# Tuning an antibody against a cold-shock protein

The target is a cold-shock protein from Bacillota, or possibly one domain of it, and the binder is an antibody Fv.

Target sequence: MDKYDLVDREFSGTVEWFNAEKGFGYIKADDGECCFVHFSNLIMDGFKCLKDGQRVVFEKSLDNRGLSVKDVRVMKS

Starting design: VH: EVQLVESGGGLVQPGGSLRLSCAASGFTVSNYEIHWVRQAPGKGLEWVAYINLEFGSISYADSVKGRFTISADTSKNTAYLQMNSLRAEDTAVYYCARNADPFNRENLDSIDYWGQGTLVTVSS VL: DIQMTQSPSSLSASVGDRVTITCRASQSIYDLLAWYQQKPGKAPKLLIYSASRLQSGVPSRFSGSRSGTDFTLTISSLQPEDFATYYCQQDRGDPGLTFGQGTKVEIK

The two are predicted to dock like this:
């Protein structure tokens, strides 16, 4: 895993962009980190996608693409 | 052994139509994105369209939108490009191509296999 | 739309030279960039994906790097079979796919 083991910590951020046709994108975490998101890590009903500007909560992880996210949920306002 | 074989190219007059075929083997087209990429004589690569049957997504380059239609027949493991209202600037070698697996691959959306190409010539 | 500006459009080099080709994206594409090689009369071949990752079967003299929106393909010691045209391609998909204009590498 990574140097700090990010499993089980909850983070929040804003979807910077997401390509719904390809199923991936990037989230700008509130701590300033840019995190890769794949649709398979989204927790939602129906078609798994995000929209630019959505507020999300998630866990951080490292994978072969660098800093990534798991268990992504869209925040309710 | 992954293979993509294009067919259906030829000579056509401006305003005419052609249908290109991309027969796939060694993989199932419904599990991948299939792209059409063209190259005019002596020019660079230009993306034309893709289809992803699993996501139900289709996209076209602005230069062909409204004139070209991409489709697939999963029973024949074949993708198609229907080209209508052809213009001289559509003259090119047309390649069909496959992306890497979009679901569990570190290699997202690059094109890992290309066909040999089929020539389309639009000339009066 | 994301434009890819590739440079140079052509270069002349000798066997053994270090060759560098660059692509610049008009906006951030993160590491979502691929490099292709094309020889005359042949289909393109994938060399590098995700900006810096070497495709299986591609010689290690090829490498890719990223600095912000600037991407570089390097051939550390040019071989006779490397005389070809090289293209970058953005993978972010906005819209679809976009290729650079190409760089022709010729024998000096």

Binder residues carry H: (heavy chain) or L: (light chain), and target residues have no prefix. Numbering is sequential along each chain. All structures and outcomes here are model predictions, untested by experiment.

The starting design sits across the target's exposed aromatic residues, with the light chain on Trp17 and Tyr26 and CDR-H3 on Phe24 and Phe36. CDR-H2 covers the loop bearing Glu21 and Lys22, while both chains reach the loop bearing Asn64 and Arg65. Each step mutates the best design so far, the parent sequence, and is compared with it.

Step 1. H:p.Ser57Leu replaces a CDR-H2 serine that rests against Glu21 and hydrogen-bonds to its backbone. Is it harmful or helpful to the complex? Result: harmful, the model predicts, so the parent stays. The variant has no reliable pose. Leucine's side chain cannot make that hydrogen bond and may be too bulky here.

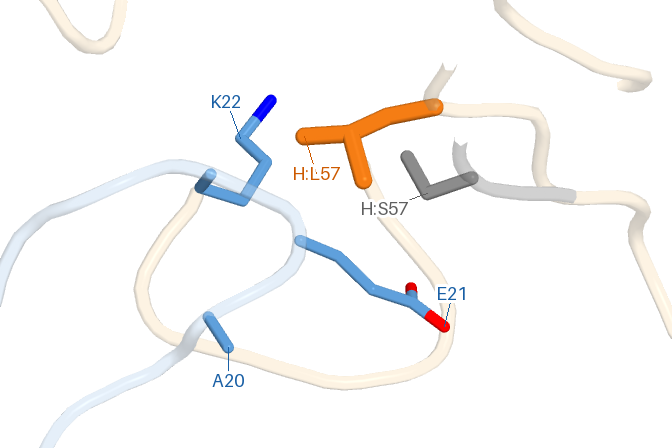
H:p.Ser57Leu beside Ala20, Glu21 and Lys22, with the old side chain gray, the new one orange and target residues blue. Dashes in these pictures mark polar contacts in a single prediction; a bond that most other predictions lack is treated as absent in the text.

Step 2. H:p.Tyr50Thr comes with L:p.Ser50Lys. The tyrosine hydrogen-bonds to Glu21 and lies against Lys22, and the serine hydrogen-bonds to Arg65. In what direction, if any, would binding move? Result: downward in the prediction, and both are dropped. The placement becomes uncertain. Threonine may fall short of its partners, or lysine may repel Arg65.

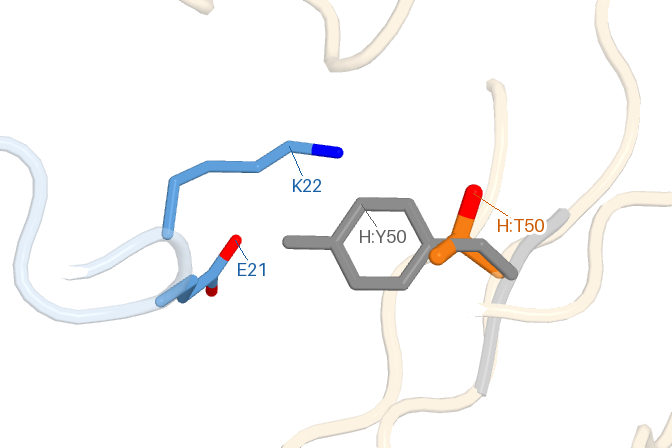
H:p.Tyr50Thr near Glu21 and Lys22, overlaid on the parent's pose.

Step 3. H:p.Phe103Leu changes a residue grazing His38 and Phe39. Alongside it, L:p.Tyr30Met replaces a ring that touches Trp17, Tyr26 and Cys34 and hydrogen-bonds to Glu16 and Trp17. True or false: variant and parent bind about equally? Result: false; the variant is predicted to bind worse and is set aside. No clear pose emerges. Losing the well-connected L:Tyr30 ring is a plausible cause, though untested alone here.

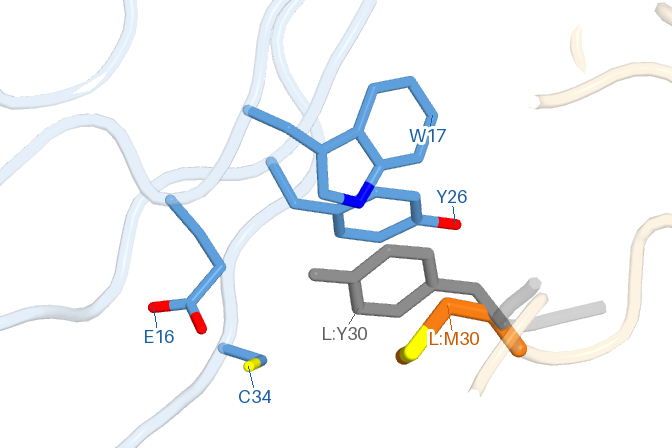
L:p.Tyr30Met among Glu16, Trp17, Tyr26 and Cys34.

Step 4. L:p.Asp31His replaces a CDR-L1 aspartate that forms a salt bridge with Arg65. Would it be worth keeping? Result: no, predicted binding declines. The model cannot place the variant confidently. Histidine lacks the negative charge that pairs with arginine, which probably explains the loss.

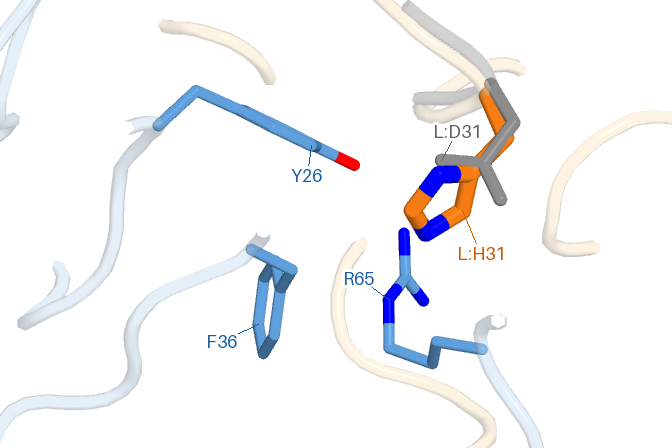
L:p.Asp31His near Tyr26, Phe36 and Arg65, overlaid on the parent's pose.

Step 5. H:p.Leu108Pro alters the CDR-H3 residue lying on Phe24 and Phe36, while L:p.Tyr30Phe removes the hydroxyl from the ring beside Glu16 and Trp17. Do they harm or help the complex? Result: they help in the model, and both enter the parent. Proline keeps both contacts and adds His38. Phenylalanine gives up the hydrogen bonds but nestles against Glu16, Trp17, Tyr26 and Cys34. Elsewhere, H:Arg105 meets His38, L:Leu32 meets Tyr26, and H:Ser57 loses its hydrogen bond. Closer nonpolar packing may outweigh the lost bonds, though neither mutation can claim sole credit.

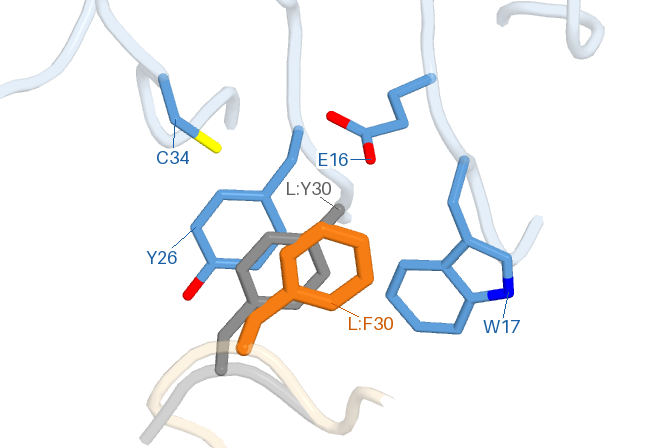
L:p.Tyr30Phe among Glu16, Trp17, Tyr26 and Cys34.

Step 6. H:p.Pro108Leu reverts the proline touching Phe24, Phe36 and His38, and L:p.Arg92Ser shortens a CDR-L3 side chain lying on Trp17. Which way, if any, would binding go? Result: sharply downward by prediction, so the parent stands. The pose is unresolved. The loss could come from a looser CDR-H3, an uncovered Trp17, or both.

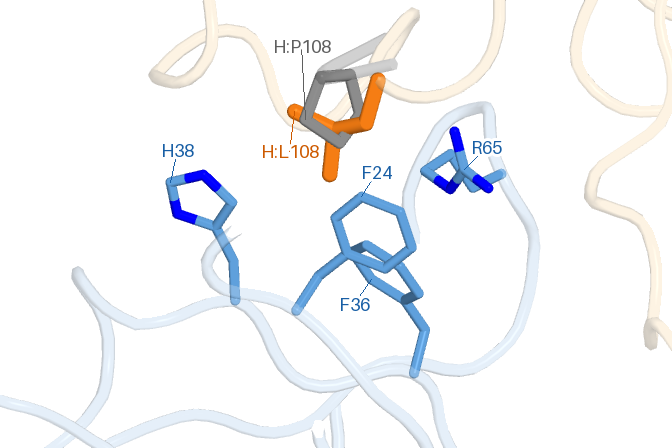
H:p.Pro108Leu near Phe24, Phe36, His38 and Arg65.

Step 7. L:p.Phe30Ile replaces the ring set against Glu16, Trp17, Tyr26 and Cys34. True or false: binding stays about the same? Result: false; computed binding is far worse, and phenylalanine stays. No dependable pose is found. Isoleucine is also hydrophobic, so this pocket seems to need the flat shape of an aromatic ring.

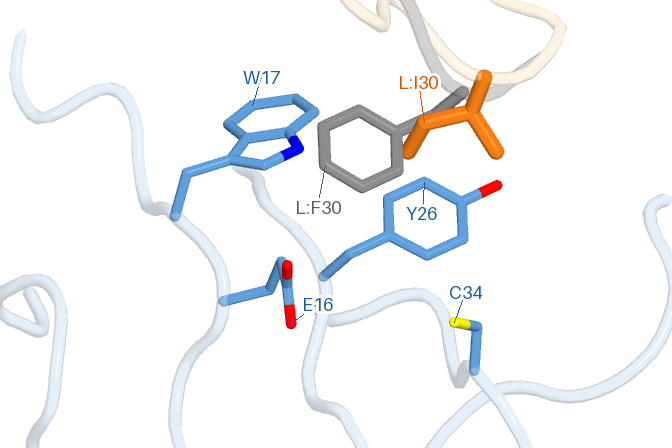
L:p.Phe30Ile among Glu16, Trp17, Tyr26 and Cys34.

Step 8. H:p.Arg105Lys changes a residue touching His38. With it, L:p.Asp31Asn neutralizes the aspartate that pairs with Arg65 and now also hydrogen-bonds to Tyr26. Is the pair worth adopting? Result: no, modelled binding declines. Lysine still touches His38 and asparagine still bonds to Tyr26, but the salt bridge is gone. Together with step 4, this suggests the charge matters, although lysine may contribute.

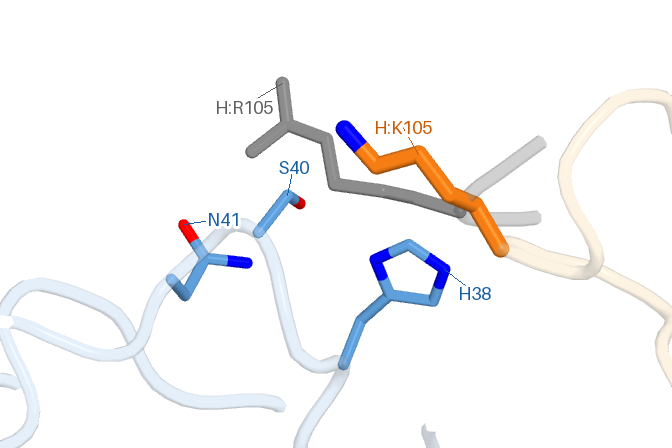
H:p.Arg105Lys near His38, Ser40 and Asn41.

Step 9. L:p.Asp94Ile replaces a CDR-L3 residue that only brushes Trp17. Is it harmful or helpful? Result: very harmful in the prediction, and it is discarded. The variant lacks a trustworthy pose. So slight a contact does not explain the drop; perhaps aspartate supports the loop's shape.

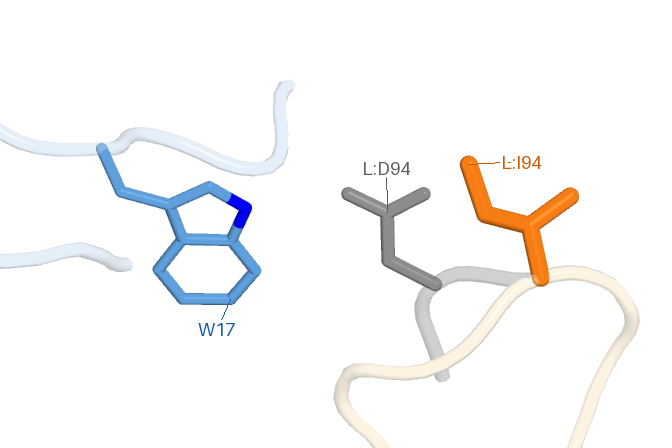
L:p.Asp94Ile beside Trp17, overlaid on the parent's pose.

Step 10. H:p.Asp109Glu lengthens an acid that touches Phe24 and forms a salt bridge with Lys22. L:p.Leu97Thr accompanies it, at a position without lasting target contact. Where would they take binding? Result: upward, the model predicts, and both are carried forward. Glutamate stays on Phe24 but trades Lys22 for a salt bridge with Arg65, presumably through its longer reach. Threonine makes no steady contact either, though an indirect contribution remains possible.

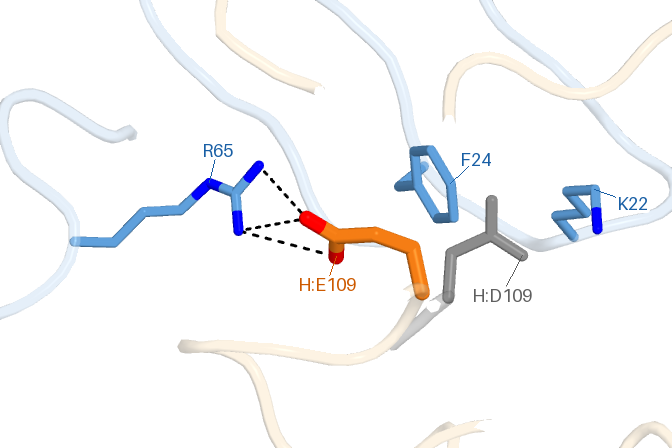
H:p.Asp109Glu among Lys22, Phe24 and Arg65.

Step 11. H:p.Phe103Arg puts a charge in place of a CDR-H3 ring that now rests on Phe39. True or false: variant and parent bind about equally? Result: false; the variant is expected to bind far worse and is not kept. Its placement is unclear. Phe39 probably loses a useful aromatic partner.

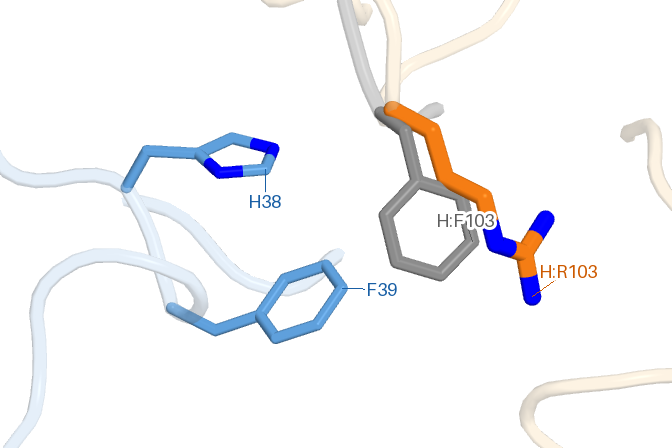
H:p.Phe103Arg near His38 and Phe39, overlaid on the parent's pose.

Step 12. H:p.Ser57Gly removes a side chain touching Glu21, and L:p.Phe30Tyr restores the hydroxyl to the ring against Glu16, Trp17 and Tyr26. Would they be worth keeping? Result: no, predicted binding falls. Glycine scarcely reaches Glu21. Tyrosine hydrogen-bonds to Glu16 and touches Trp17, Tyr26 and Cys34, while L:Arg53 stops resting on Arg65. Either mutation could be responsible, but the added hydrogen bond does not rescue the pair.

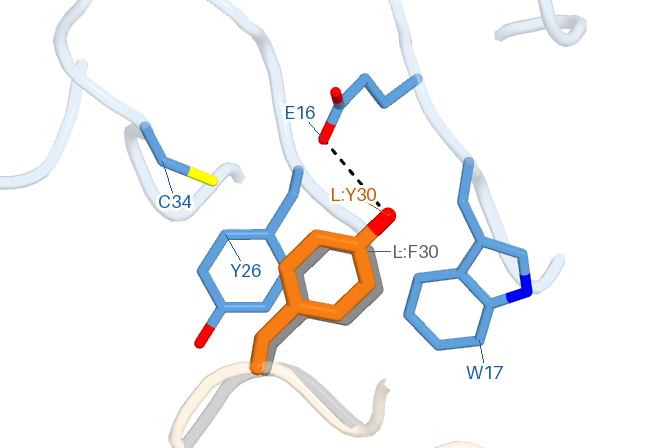
L:p.Phe30Tyr among Glu16, Trp17, Tyr26 and Cys34.

Step 13. L:p.Arg53Ser shortens a CDR-L2 arginine that lies against Arg65 and hydrogen-bonds to the backbone of Asn64 and Arg65. Does it harm or help the complex? Result: it helps, according to the model, and joins the parent. Serine retains only the Asn64 bond, and H:Arg105 gains contact with Asn41. Removing a positive charge beside Arg65 likely relieves repulsion.

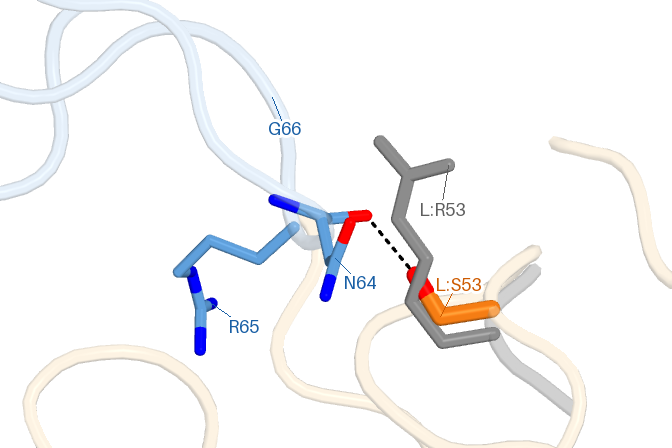
L:p.Arg53Ser beside Asn64, Arg65 and Gly66.

Step 14. H:p.Glu54Tyr changes a CDR-H2 residue with no stable target contact, while H:p.Phe103Arg again replaces the ring on Phe39. In what direction, if any, would binding move? Result: upward in the prediction, and both are retained. Tyrosine now lies on Phe39, arginine only skims His38 and Phe39, and H:Arg105 leaves Asn41. Since this arginine fared badly alone on an earlier parent, tyrosine probably compensates by giving Phe39 another ring.

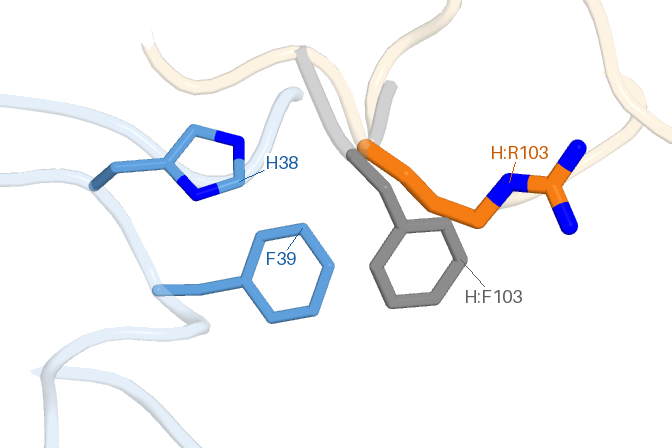
H:p.Phe103Arg near His38 and Phe39.

Step 15. L:p.Arg92Gln replaces the arginine lying on Trp17. True or false: binding stays about equal? Result: false; predicted binding is far worse, and arginine stays. Yet glutamine touches Trp17 and hydrogen-bonds to it, its backbone bonds to Asn19, and H:Asn52 gains a bond to the Glu21 backbone. These contacts do not explain the loss. Arginine may provide a cation–π attraction to tryptophan, which neither glutamine nor the serine of step 6 can offer.

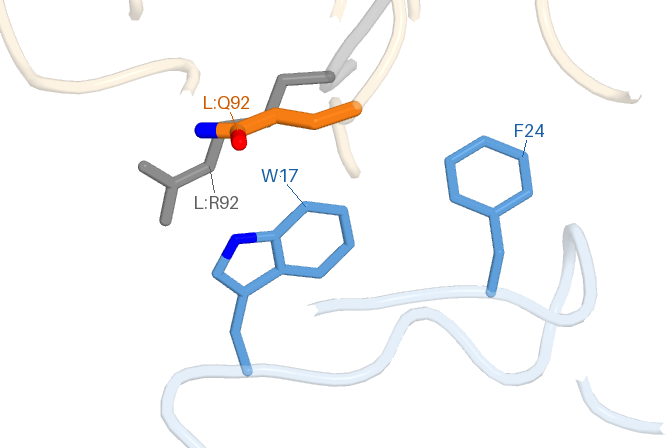
L:p.Arg92Gln near Trp17 and Phe24.

The best design overall comes from step 14. It has a confidently modelled interface and is predicted to bind far better than the start. It carries H:p.Glu54Tyr, H:p.Phe103Arg, H:p.Leu108Pro, H:p.Asp109Glu, L:p.Tyr30Phe, L:p.Arg53Ser and L:p.Leu97Thr.

Final design: VH: EVQLVESGGGLVQPGGSLRLSCAASGFTVSNYEIHWVRQAPGKGLEWVAYINLYFGSISYADSVKGRFTISADTSKNTAYLQMNSLRAEDTAVYYCARNADPRNRENPESIDYWGQGTLVTVSS VL: DIQMTQSPSSLSASVGDRVTITCRASQSIFDLLAWYQQKPGKAPKLLIYSASSLQSGVPSRFSGSRSGTDFTLTISSLQPEDFATYYCQQDRGDPGTTFGQGTKVEIK

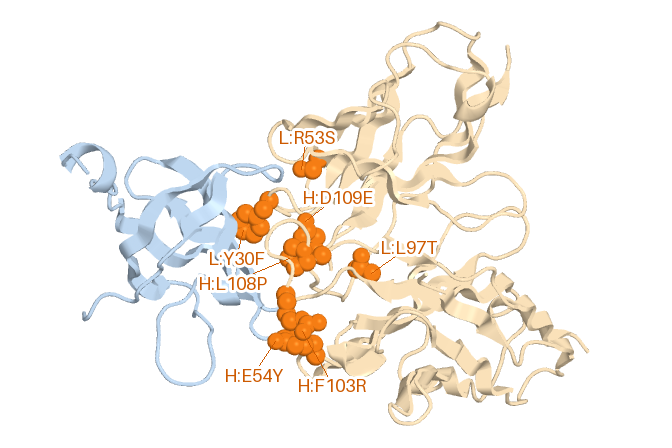
The final complex, with the target pale blue, the binder pale orange and side chains that differ from the start as orange spheres.

What does this target want? Across its aromatic face, the predictions favor close-fitting rings: L:Phe30 against Trp17 and Tyr26, H:Pro108 over Phe24, Phe36 and His38, and an aromatic partner for Phe39 from H:Tyr54 or H:Phe103. They also favor L:Arg92 on Trp17.

Around Arg65, they favor acids at L:31 and H:109 and small polar residues at L:50 and L:53. At the Glu21 and Lys22 loop, the best design keeps H:Ser57, the packing of H:Tyr50 and H:Phe55, and the salt bridge from H:Glu33. Of these preferences, those for H:Pro108, H:Glu109, H:Tyr54, H:Tyr50 and L:Ser50 rest on paired mutations, and H:Phe55 and H:Glu33 are never varied.

The predictions argue against positive charge at L:50 or L:53, a nonaromatic residue at L:30, leucine at H:57 and isoleucine at L:94. Above all, they warn against trading the ring or the arginine on Trp17 for something that merely looks able to make the same contacts.